Q: The target is galactose mutarotase, with this sequence: MVLMPSPETIFIESGPLSARFRSDWGGRMTHLVHAEMGDILAPTQADVFEPYNWPRAGAYPLVPYHNRVYGASFVESGKTHRLLPHPALTPDAMHGPAHRRPWHVASAAEDRVTLQLNYEADDEWPFSFVAEQHFRLEPDRLIVELSIINSSDASAPVSLGWHPYLAVPLSSHAETDARLEYPLDALNVPTGNEAHPRSSRSIPAATGYTLHFRYWSTATVELDKGTLLLEADPIFEYLAVHRMEKYLCLEPVSMAAGALCLPETERESRGLRTILPEGRLSGRISLSIRG

The starting minibinder is: MKINYAKAAKEIVKAIEKFGGPEDKKTLKAAKKLLKELEKEGGKSSNPDQNRVMLAALPVYQRGILEHPKAFEKQFQNVVNSQELFLQ

Modelled complex:
Amino acid sequence: MVLMPSPETIFIESGPLSARFRSDWGGRMTHLVHAEMGDILAPTQADVFEPYNWPRAGAYPLVPYHNRVYGASFVESGKTHRLLPHPALTPDAMHGPAHRRPWHVASAAEDRVTLQLNYEADDEWPFSFVAEQHFRLEPDRLIVELSIINSSDASAPVSLGWHPYLAVPLSSHAETDARLEYPLDALNVPTGNEAHPRSSRSIPAATGYTLHFRYWSTATVELDKGTLLLEADPIFEYLAVHRMEKYLCLEPVSMAAGALCLPETERESRGLRTILPEGRLSGRISLSIRG
Amino acid sequence: MKINYAKAAKEIVKAIEKFGGPEDKKTLKAAKKLLKELEKEGGKSSNPDQNRVMLAALPVYQRGILEHPKAFEKQFQNVVNSQELFLQ
């Protein structure tokens, strides 16, 4: 026996801030903890990986798309591509396959780790790609850099996103400076054509919704012992917000939900980029912890 | 998370009847048909028609949650838990 694979549990730290990952669980950050403030992410408590169940904890990558592909079908370069639907959400596909595949540790140090996924085209996505997640801790900040390289021989639509479950009780005030809010349509799809200016900066203190925003710079959460500040590069034009009693998801994403289902010529105006073979898309997200 | 589709359909019908408007008539009719089918068949789950009705009803439910959170919390807690799967 030359090599036996083991679970890829990784730990990094910088001052009061520490994080844990399971690279083999879709490149998931399972824990983010501050010595004084406690859990920053809702902690992962599962001891088995269930790739088609939502973890409601930690944070995972949204690559190469986020949200639904309605009917699990889209057209690219005049060809119809069919995807394997999400088994709980048939007939639709959801969030891309990257969070359901094992990632490898490309590099690691005390305060940082790079996870890499070499994705071969399959029935969940028809274009090969290389994705990376670089995580770096500073004493008061987590920096996440996401990237995707088109490793197929054809042009491919791509997007980047991150899906954290912040340990935020419903009583905590949260807000964002996002300028536009998308209406919920009959299929809960933000089409983008009917977006309207927001009347409030508040993220509603209610459970059981997902709201989609555009043109944001910051999102903040006021906790008992401090404040969280989320920021991202301009390519993350959209922010998806899902809130429940014990967690708040603030999801920086580079495409509008449902954009793969738009005519090909309309996708770029909704942040969904098409990149050539060897083309690359990347972006940075930061989560600052002040307390 | 496991969904009780018959229970979810019943609560969706109630939510549309309480918080819906004229634009939701087709969704209401579809939800009532789904409920009737599920009651006859013992709550068969996870088919495209069921998911389409549940997804189409999300806007009515979410408007209710956002506009009337205490009424929803009191009356429809099971709908909140049942539909969370579609909100991730």
């Amino acid at each position: 026996m030359v090599l036996m694979p083991s679970p890829e549990t990784i730990f990094i730290e910088s001052g009061p801030l520490s994080a844990r990952f399971r690279s083999d669980w879709g490149g998931r950050m399972t824990h983010l903890v501050h010595a004084e403030m406690g859990d920053i992410l809702a902690p992962t408590q599962a001891d088995v990986f269930e790739p088609y169940n939502w973890p409601r904890a930690g944070a995972y990558p949204l690559v190469p798309y986020h949200n639904r592909v309605y009917g699990a079908s889209f057209v690219e370069s005049g060809k119809t591509h069919r995807l394997l639907p999400h088994p709980a959400l048939t007939p639709d596909a959801m969030h891309g396959p990257a969070h359901r595949r094992p990632w490898h540790v490309a590099s690691a140090a005390e305060d940082r780790v790079t996870l890499q996924l070499n994705y071969e085209a399959d029935d969940e996505w028809p274009f090969s790609f290389v994705a990376e997640q670089h995580f770096r801790l500073e004493p008061d900040r987590l920096i996440v850099e996401l990237s995707i390289i088109n490793s197929s021989d054809a042009s491919a639509p791509v997007s980047l996103g991150w899906h954290p479950y912040l340990a935020v009780p419903l009583s905590s005030h949260a807000e964002t400076d996002a300028r536009l809010e998308y209406p919920l349509d009959a299929l809960n799809v933000p089409t983008g054509n009917e977006a309207h200016p927001r009347s409030s900066r508040s993220i509603p203190a209610a459970t059981g919704y997902t709201l989609h925003f555009r043109y944001w710079s910051t999102a903040t959460v006021e906790l008992d012992k401090g404040t969280l500040l989320l920021e991202a590069d301009p390519i993350f034009e959209y922010l998806a917000v899902h809130r429940m009693e014990k967690y708040l998801c603030l999801e920086p994403v580079s495409m509008a939900a449902g954009a793969l289902c738009l005519p090909e010529t309309e996708r770029e105006s909704r942040g969904l980029r098409t990149i050539l073979p060897e083309g690359r898309l990347s972006g940075r997200i930061s989560l600052s912890i002040r307390g | 998370m496991k969904i009780n589709y018959a229970k979810a359909a019943k609560e969706i019908v109630k939510a549309i009847e309480k918080f819906g408007g004229p634009e939701d008539k087709k969704t209401l009719k579809a939800a009532k048909k789904l409920l009737k089918e599920l009651e006859k068949e013992g709550g068969k789950s996870s088919n495209p028609d069921q998911n389409r009705v549940m997804l189409a009803a999300l806007p009515v439910y979410q408007r209710g949650i956002l506009e009337h959170p205490k009424a929803f919390e009191k009356q429809f807690q099971n709908v909140v838990n049942s539909q969370e799967l579609f909100l991730q």

A: Every structure and binding outcome discussed here is predicted by computation rather than measured.

Q: The first step is Gln88→Asn. The binder's glutamine rests against target Trp54 and Tyr165 and hydrogen-bonds to Tyr165, His242 and Tyr247, while its backbone bonds to His95 and His163. What happens?

A: Predicted binding is greatly reduced, and the variant has no reliable placement. Asparagine keeps the amide but is one carbon shorter, probably too short to reach the same partners.

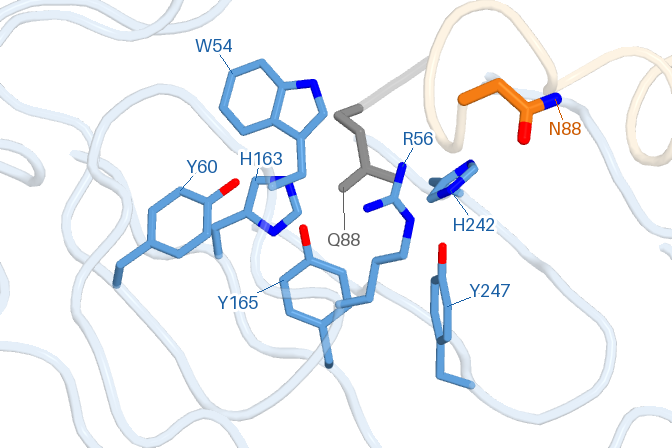
Gln88→Asn near target Trp54, Tyr165, His242 and Tyr247, with the old side chain gray, the new one orange and target residues blue. Here and below, any dashes link polar atoms that lie close in one sampled model; the discussion ignores those that don't recur across predictions.

Q: What about Pro59→Val? This proline, in the binder's third helix, lies against target Leu184 and Asp185.

A: Computed binding goes down sharply, leaving no trustworthy contacts to inspect. Valine branches right beside the backbone, which may fit poorly at this helical position.

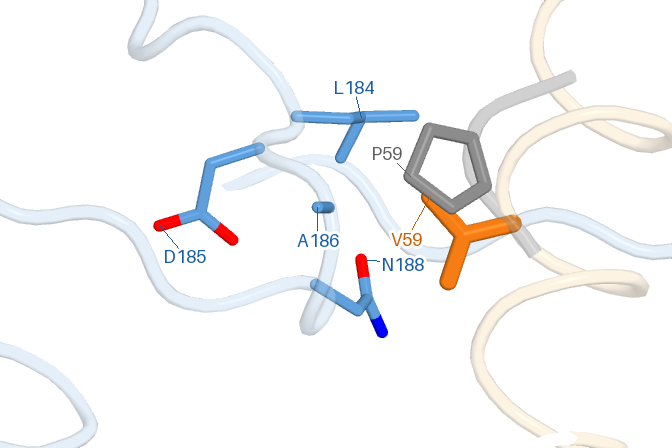
Pro59→Val beside target Leu184, Asp185 and Ala186.

Q: Leu55→Ile + Pro59→Gly changes that proline along with a leucine that touches target Arg68 and Leu187. How does it fare?

A: The pair is predicted to diminish binding severely, with no settled pose. Glycine offers no side chain for packing and isoleucine reshapes the neighboring contact, so either could be responsible.

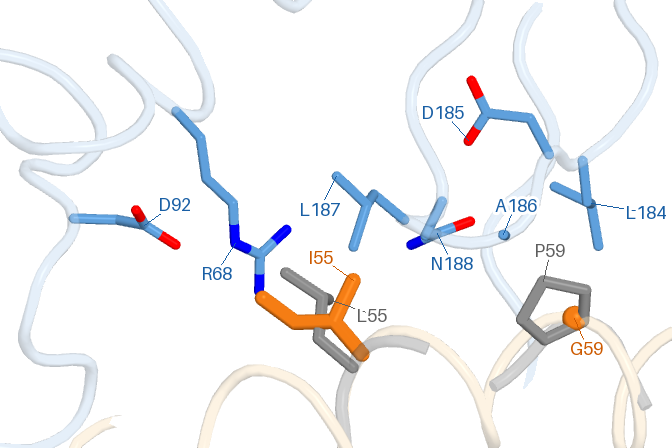
Leu55→Ile + Pro59→Gly with target Arg68, Leu184, Asp185 and Leu187.

Q: Next is Arg52→Trp + Gln62→Met. The arginine touches target Pro91 and forms a salt bridge with Asp92. The glutamine meets target Leu184 and Tyr209 and hydrogen-bonds to the Thr210 backbone.

A: Predicted binding is much reduced, and the binder's position becomes uncertain. Tryptophan cannot form the salt bridge and methionine is a poor hydrogen-bonding partner. Both losses may matter.

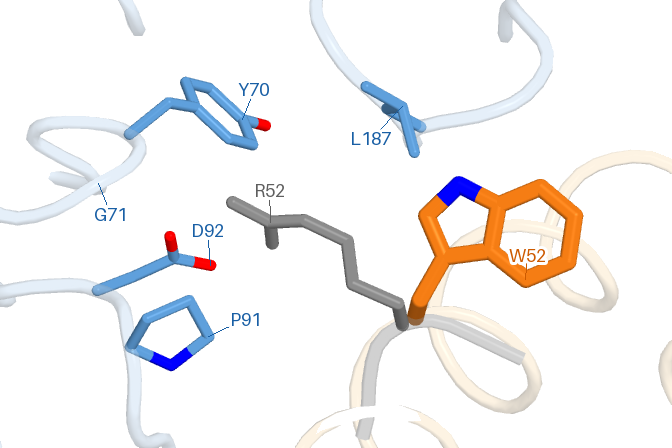
Arg52→Trp near target Tyr70, Pro91 and Asp92.

Q: And Phe86→Glu, in the binder's fourth helix? The phenylalanine leans on target Leu89, and its backbone hydrogen-bonds to target Arg68.

A: Computed binding falls steeply, and no convincing complex emerges. Glutamate could still offer the backbone bond, so the likelier problem is a charge replacing a ring beside a nonpolar leucine.

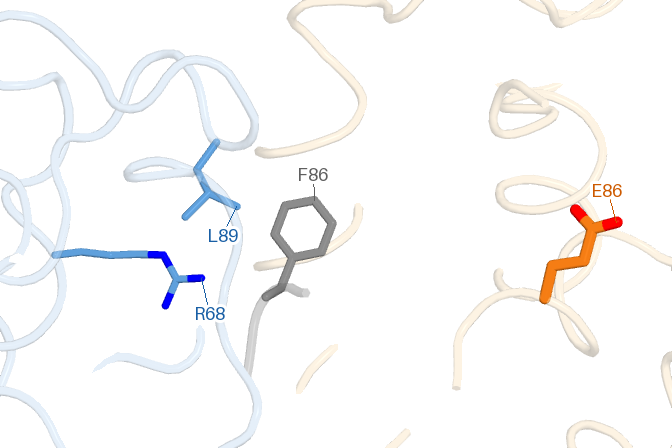
Phe86→Glu beside target Arg68 and Leu89.

Q: Glu84→Leu replaces a residue that contacts target Arg56 and Met244, with a salt bridge to Arg56 and a hydrogen bond to Tyr247. What follows?

A: A large drop in predicted binding, with no dependable pose. Leucine can make neither polar interaction, which suggests that this spot needs more than bulk.

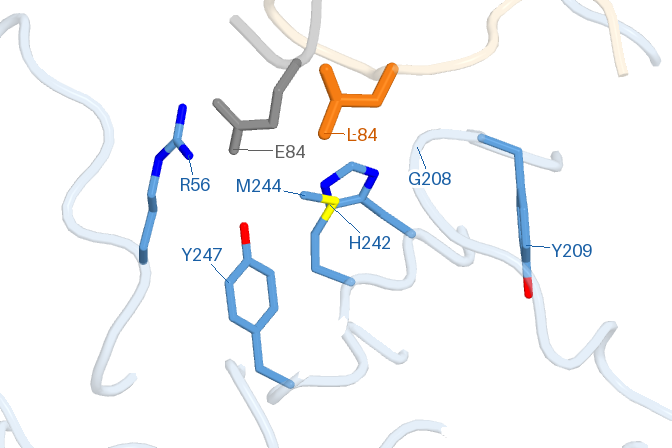
Glu84→Leu among target Arg56, Met244 and Tyr247.

Q: Arg52→Glu + Gln62→Ser revisits the residues that bond to target Asp92 and Thr210. What is the result?

A: Computed binding goes far down, and the placement is unresolved. Glutamate would face a like charge in target Asp92, while serine may be too short to reach Thr210. Their effects cannot be separated here.

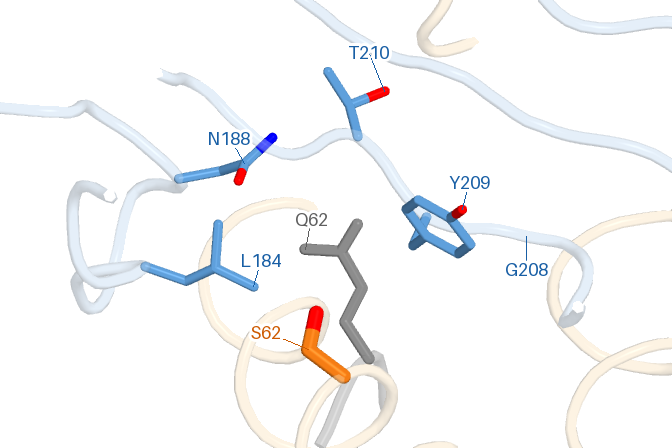
Gln62→Ser near target Leu184, Tyr209 and Thr210.

Q: How about Pro59→Leu + Gly64→Leu + Asn81→Asp + Phe86→Tyr? The proline touches target Leu184 and Asp185, and the phenylalanine Arg68 and Leu89. The other two have no lasting target contact.

A: Together they are predicted to diminish binding greatly. Without a credible pose, the contacts cannot explain why, and no single mutation can be blamed.

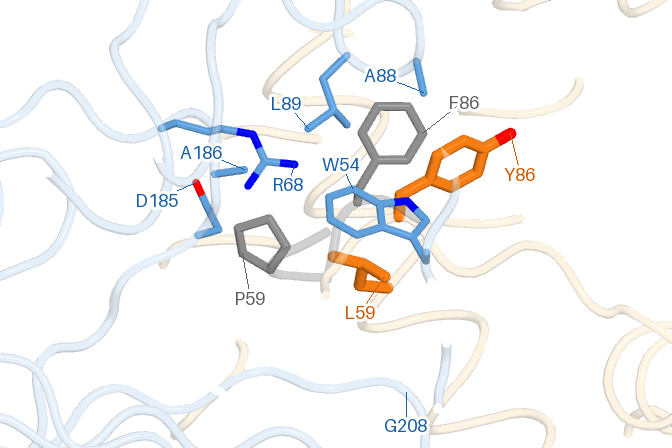
Phe86→Tyr + Pro59→Leu with target Arg68, Leu89, Asp185 and Ala186.

Q: Leu87→Arg alters a binder loop residue that nestles against target Gly208, Tyr209 and His242 and bonds through its backbone to Thr210. What does that do?

A: Predicted binding is heavily reduced, with no clear docking arrangement. A long, charged side chain is probably hard to accommodate where the leucine sits.

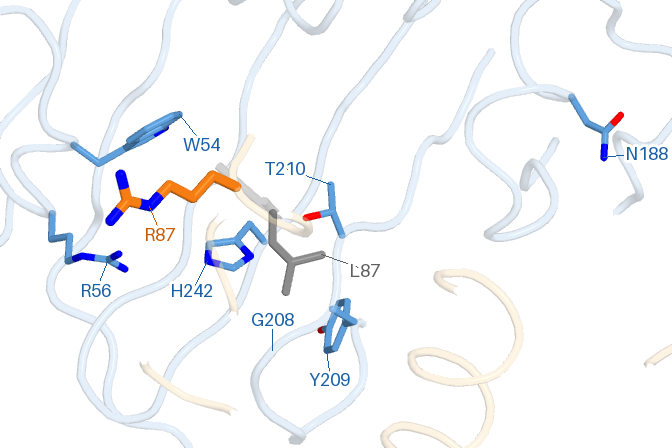
Leu87→Arg near target Gly208, Tyr209, Thr210 and His242.

Q: Consider Ala57→Asn + Leu66→Ala + Glu84→Met + Leu87→Ile. The alanine has no steady contact, and binder Leu66 touches target Pro204 and Tyr209. Binder Glu84 pairs with target Arg56, and binder Leu87 meets target Tyr209.

A: Computed binding drops a long way, and the new contacts are uncertain. Losing the salt bridge echoes Glu84→Leu, but altered packing around target Tyr209 could also contribute.

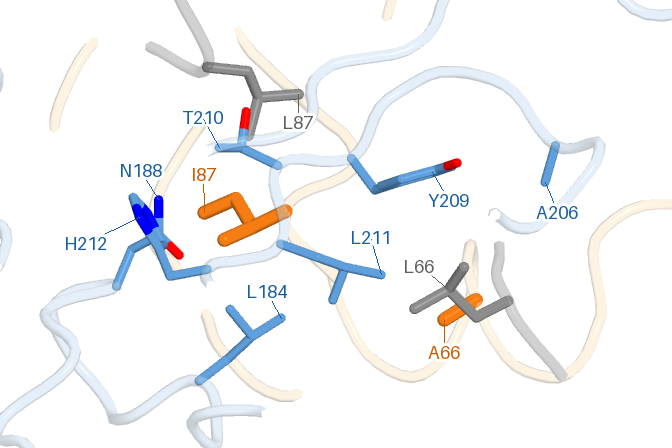
Leu87→Ile + Leu66→Ala around target Leu184, Tyr209 and Thr210.

Q: What of Pro48→Thr + Arg52→Trp? The proline sits against target Thr90 and Pro91, near the arginine's salt bridge to target Asp92.

A: Predicted binding is far below the baseline, still the starting design, and no firm pose appears. Each step replacing binder Arg52 fares badly, hinting that its salt bridge matters, though none changes it alone.

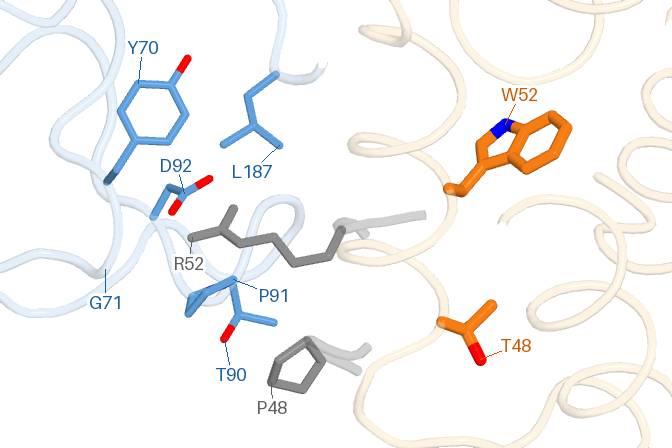
Arg52→Trp + Pro48→Thr beside target Thr90, Pro91 and Asp92.

Q: Now take Ser46→Leu + Gly64→Phe + Val80→Ile + Phe86→Tyr. The serine and glycine lack steady contacts, the valine grazes target Thr207, Gly208 and Met244, and the phenylalanine meets target Arg68 and Leu89.

A: Predicted binding is improved, and all four mutations enter the baseline. Binder Tyr86 keeps both contacts, consistent with a ring suiting that spot. Binder Leu46 and Ile80 only brush target Thr90 and Met244, respectively, and binder Phe64 finds no regular partner. Elsewhere, binder Pro69 gains contact with target Ala206, while binder Leu85 loses target Leu89. These shifts do not single out a cause.

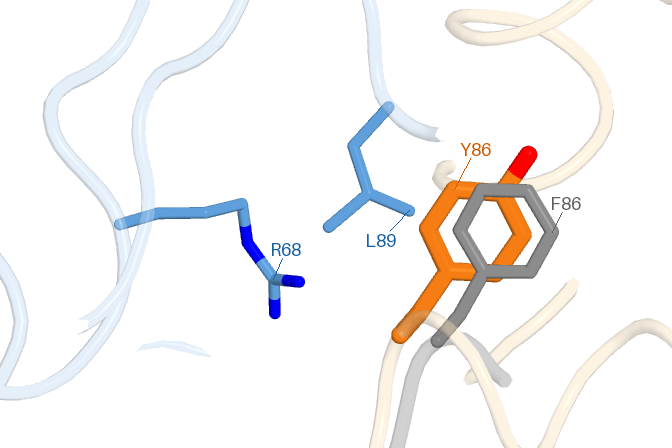
Phe86→Tyr next to target Arg68 and Leu89.

Q: On that baseline, what does Ser45→Lys + Ala56→Leu do? The serine has no persistent contact, and the alanine just skims target Ala186.

A: Computed binding goes up, so both are carried forward. Neither new residue touches the target consistently at this step. Binder Pro59 also loses contact with target Ala186, and binder Gln62 loses a hydrogen bond to target Asn188, so the contacts leave the gain unexplained.

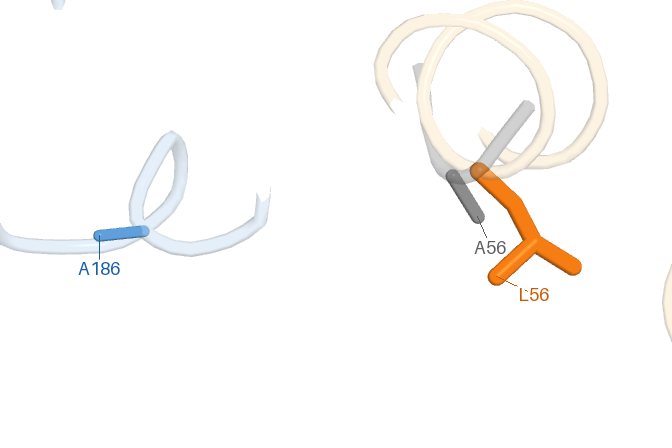
Ala56→Leu beside target Ala186.

Q: What about Pro59→Leu by itself? The proline still lies against target Leu184 and Asp185.

A: It is predicted to boost binding greatly, and joins the baseline. The leucine packs against target Asp185 and Leu187, and binder Gln62 gains a hydrogen bond to the target's Leu184 backbone. Leucine branches farther out than valine and suits a helix, so it may fit this loop better.

There are apparent costs. Binder Asp24 and Arg52 come near like charges, target Asp185 and Arg68 respectively. Binder Arg52 loses packing with target Pro91, as does binder Leu87 with target Gly208 and Thr210. The earlier loss with this same mutation presumably reflects its companions or the different baseline.

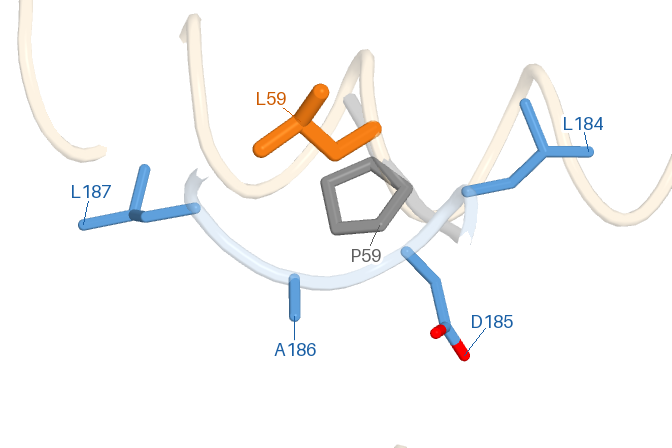
Pro59→Leu against target Leu184, Asp185, Ala186 and Leu187.

Q: Then comes Leu59→Lys + Gln75→Ile + Glu84→Arg + Tyr86→Trp. On the target, the leucine touches Asp185 and Leu187, the glutamine hydrogen-bonds to Thr207, the glutamate pairs with Arg56, and the tyrosine meets Arg68 and Leu89.

A: Predicted binding is sharply reduced, and the complex is poorly defined. An arginine facing target Arg56 is one plausible cause, but lost hydrogen bonds and altered packing could matter too.

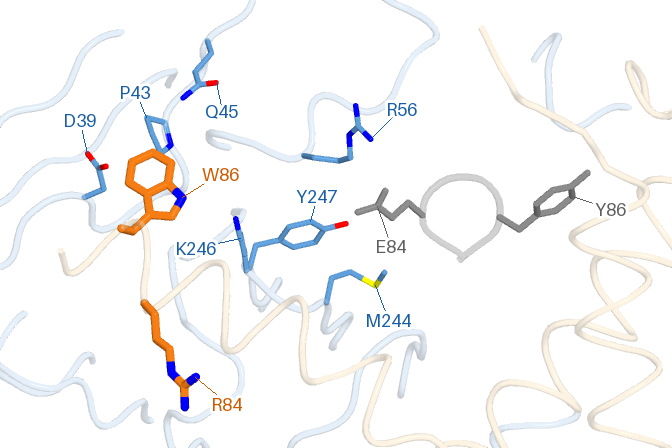
Tyr86→Trp + Glu84→Arg, with target Arg56, Met244 and Tyr247 among the residues drawn.

Q: How does Asn51→Thr + Ile65→Asn compare? The asparagine touches target Leu89 and hydrogen-bonds to both backbone and side chain of Thr90. The isoleucine covers target Gly208.

A: Computed binding is much lower, with no assured placement. Threonine may not reproduce those bonds, and asparagine may make a poorer cover for the glycine. Either or both could account for it.

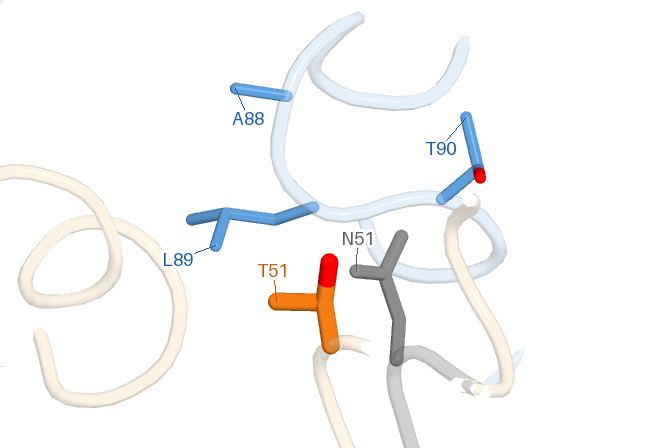
Asn51→Thr near target Ala88, Leu89 and Thr90.

Q: And Arg63→Met? This binder arginine lies against target Asp185 and forms a salt bridge with it.

A: The mutation is predicted to diminish binding severely, and the pose is unreliable. Methionine keeps a long side chain but no charge, so the salt bridge probably matters, perhaps especially with binder Asp24 near that same target aspartate.

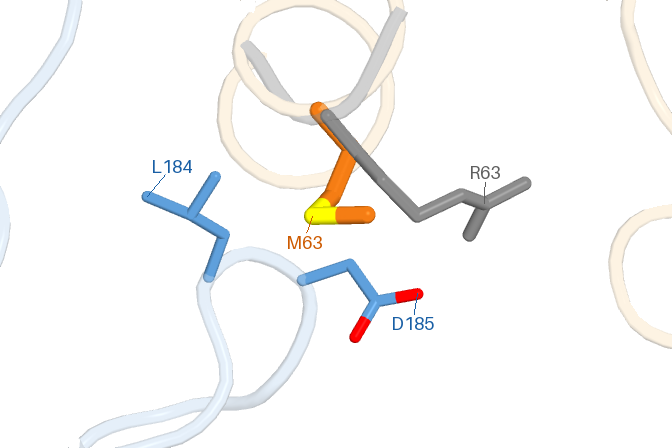
Arg63→Met beside target Leu184 and Asp185.

Q: Which design comes out best overall?

A: The one carrying Ser45→Lys + Ser46→Leu + Ala56→Leu + Pro59→Leu + Gly64→Phe + Val80→Ile + Phe86→Tyr. Its predicted binding is greatly improved over the start, and its interface is modelled with confidence. In that complex, binder Leu56 also reaches target Leu187.

Its sequence is: MKINYAKAAKEIVKAIEKFGGPEDKKTLKAAKKLLKELEKEGGKKLNPDQNRVMLLALLVYQRFILEHPKAFEKQFQNVINSQELYLQ

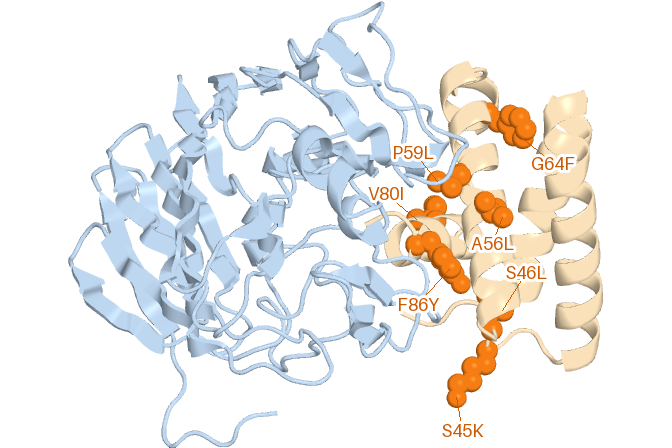
The whole final complex, with the target pale blue, the binder pale orange and side chains that differ from the start as orange spheres.

Q: What does this target want from a binder?

A: Along the binder's third helix, the predictions favor leucines at 55, 56 and 59 against target Leu187, with the clearest evidence for 59. Around them, they favor arginines at 63 and 52 facing target Asp185 and Asp92, and amides at 51 and 62 bonding to target Thr90 and Thr210. Of those four, only Arg63 is tested alone.

Near the binder's end, they favor glutamate at 84 for target Arg56, phenylalanine or tyrosine at 86 for target Leu89, and leucine at 87 for target Tyr209. At 88, they favor glutamine's full reach to target Tyr165, His242 and Tyr247.

They disfavor shortening that glutamine, putting valine at 59, removing the charge at 63 or 84, and placing glutamate at 86 or arginine at 87.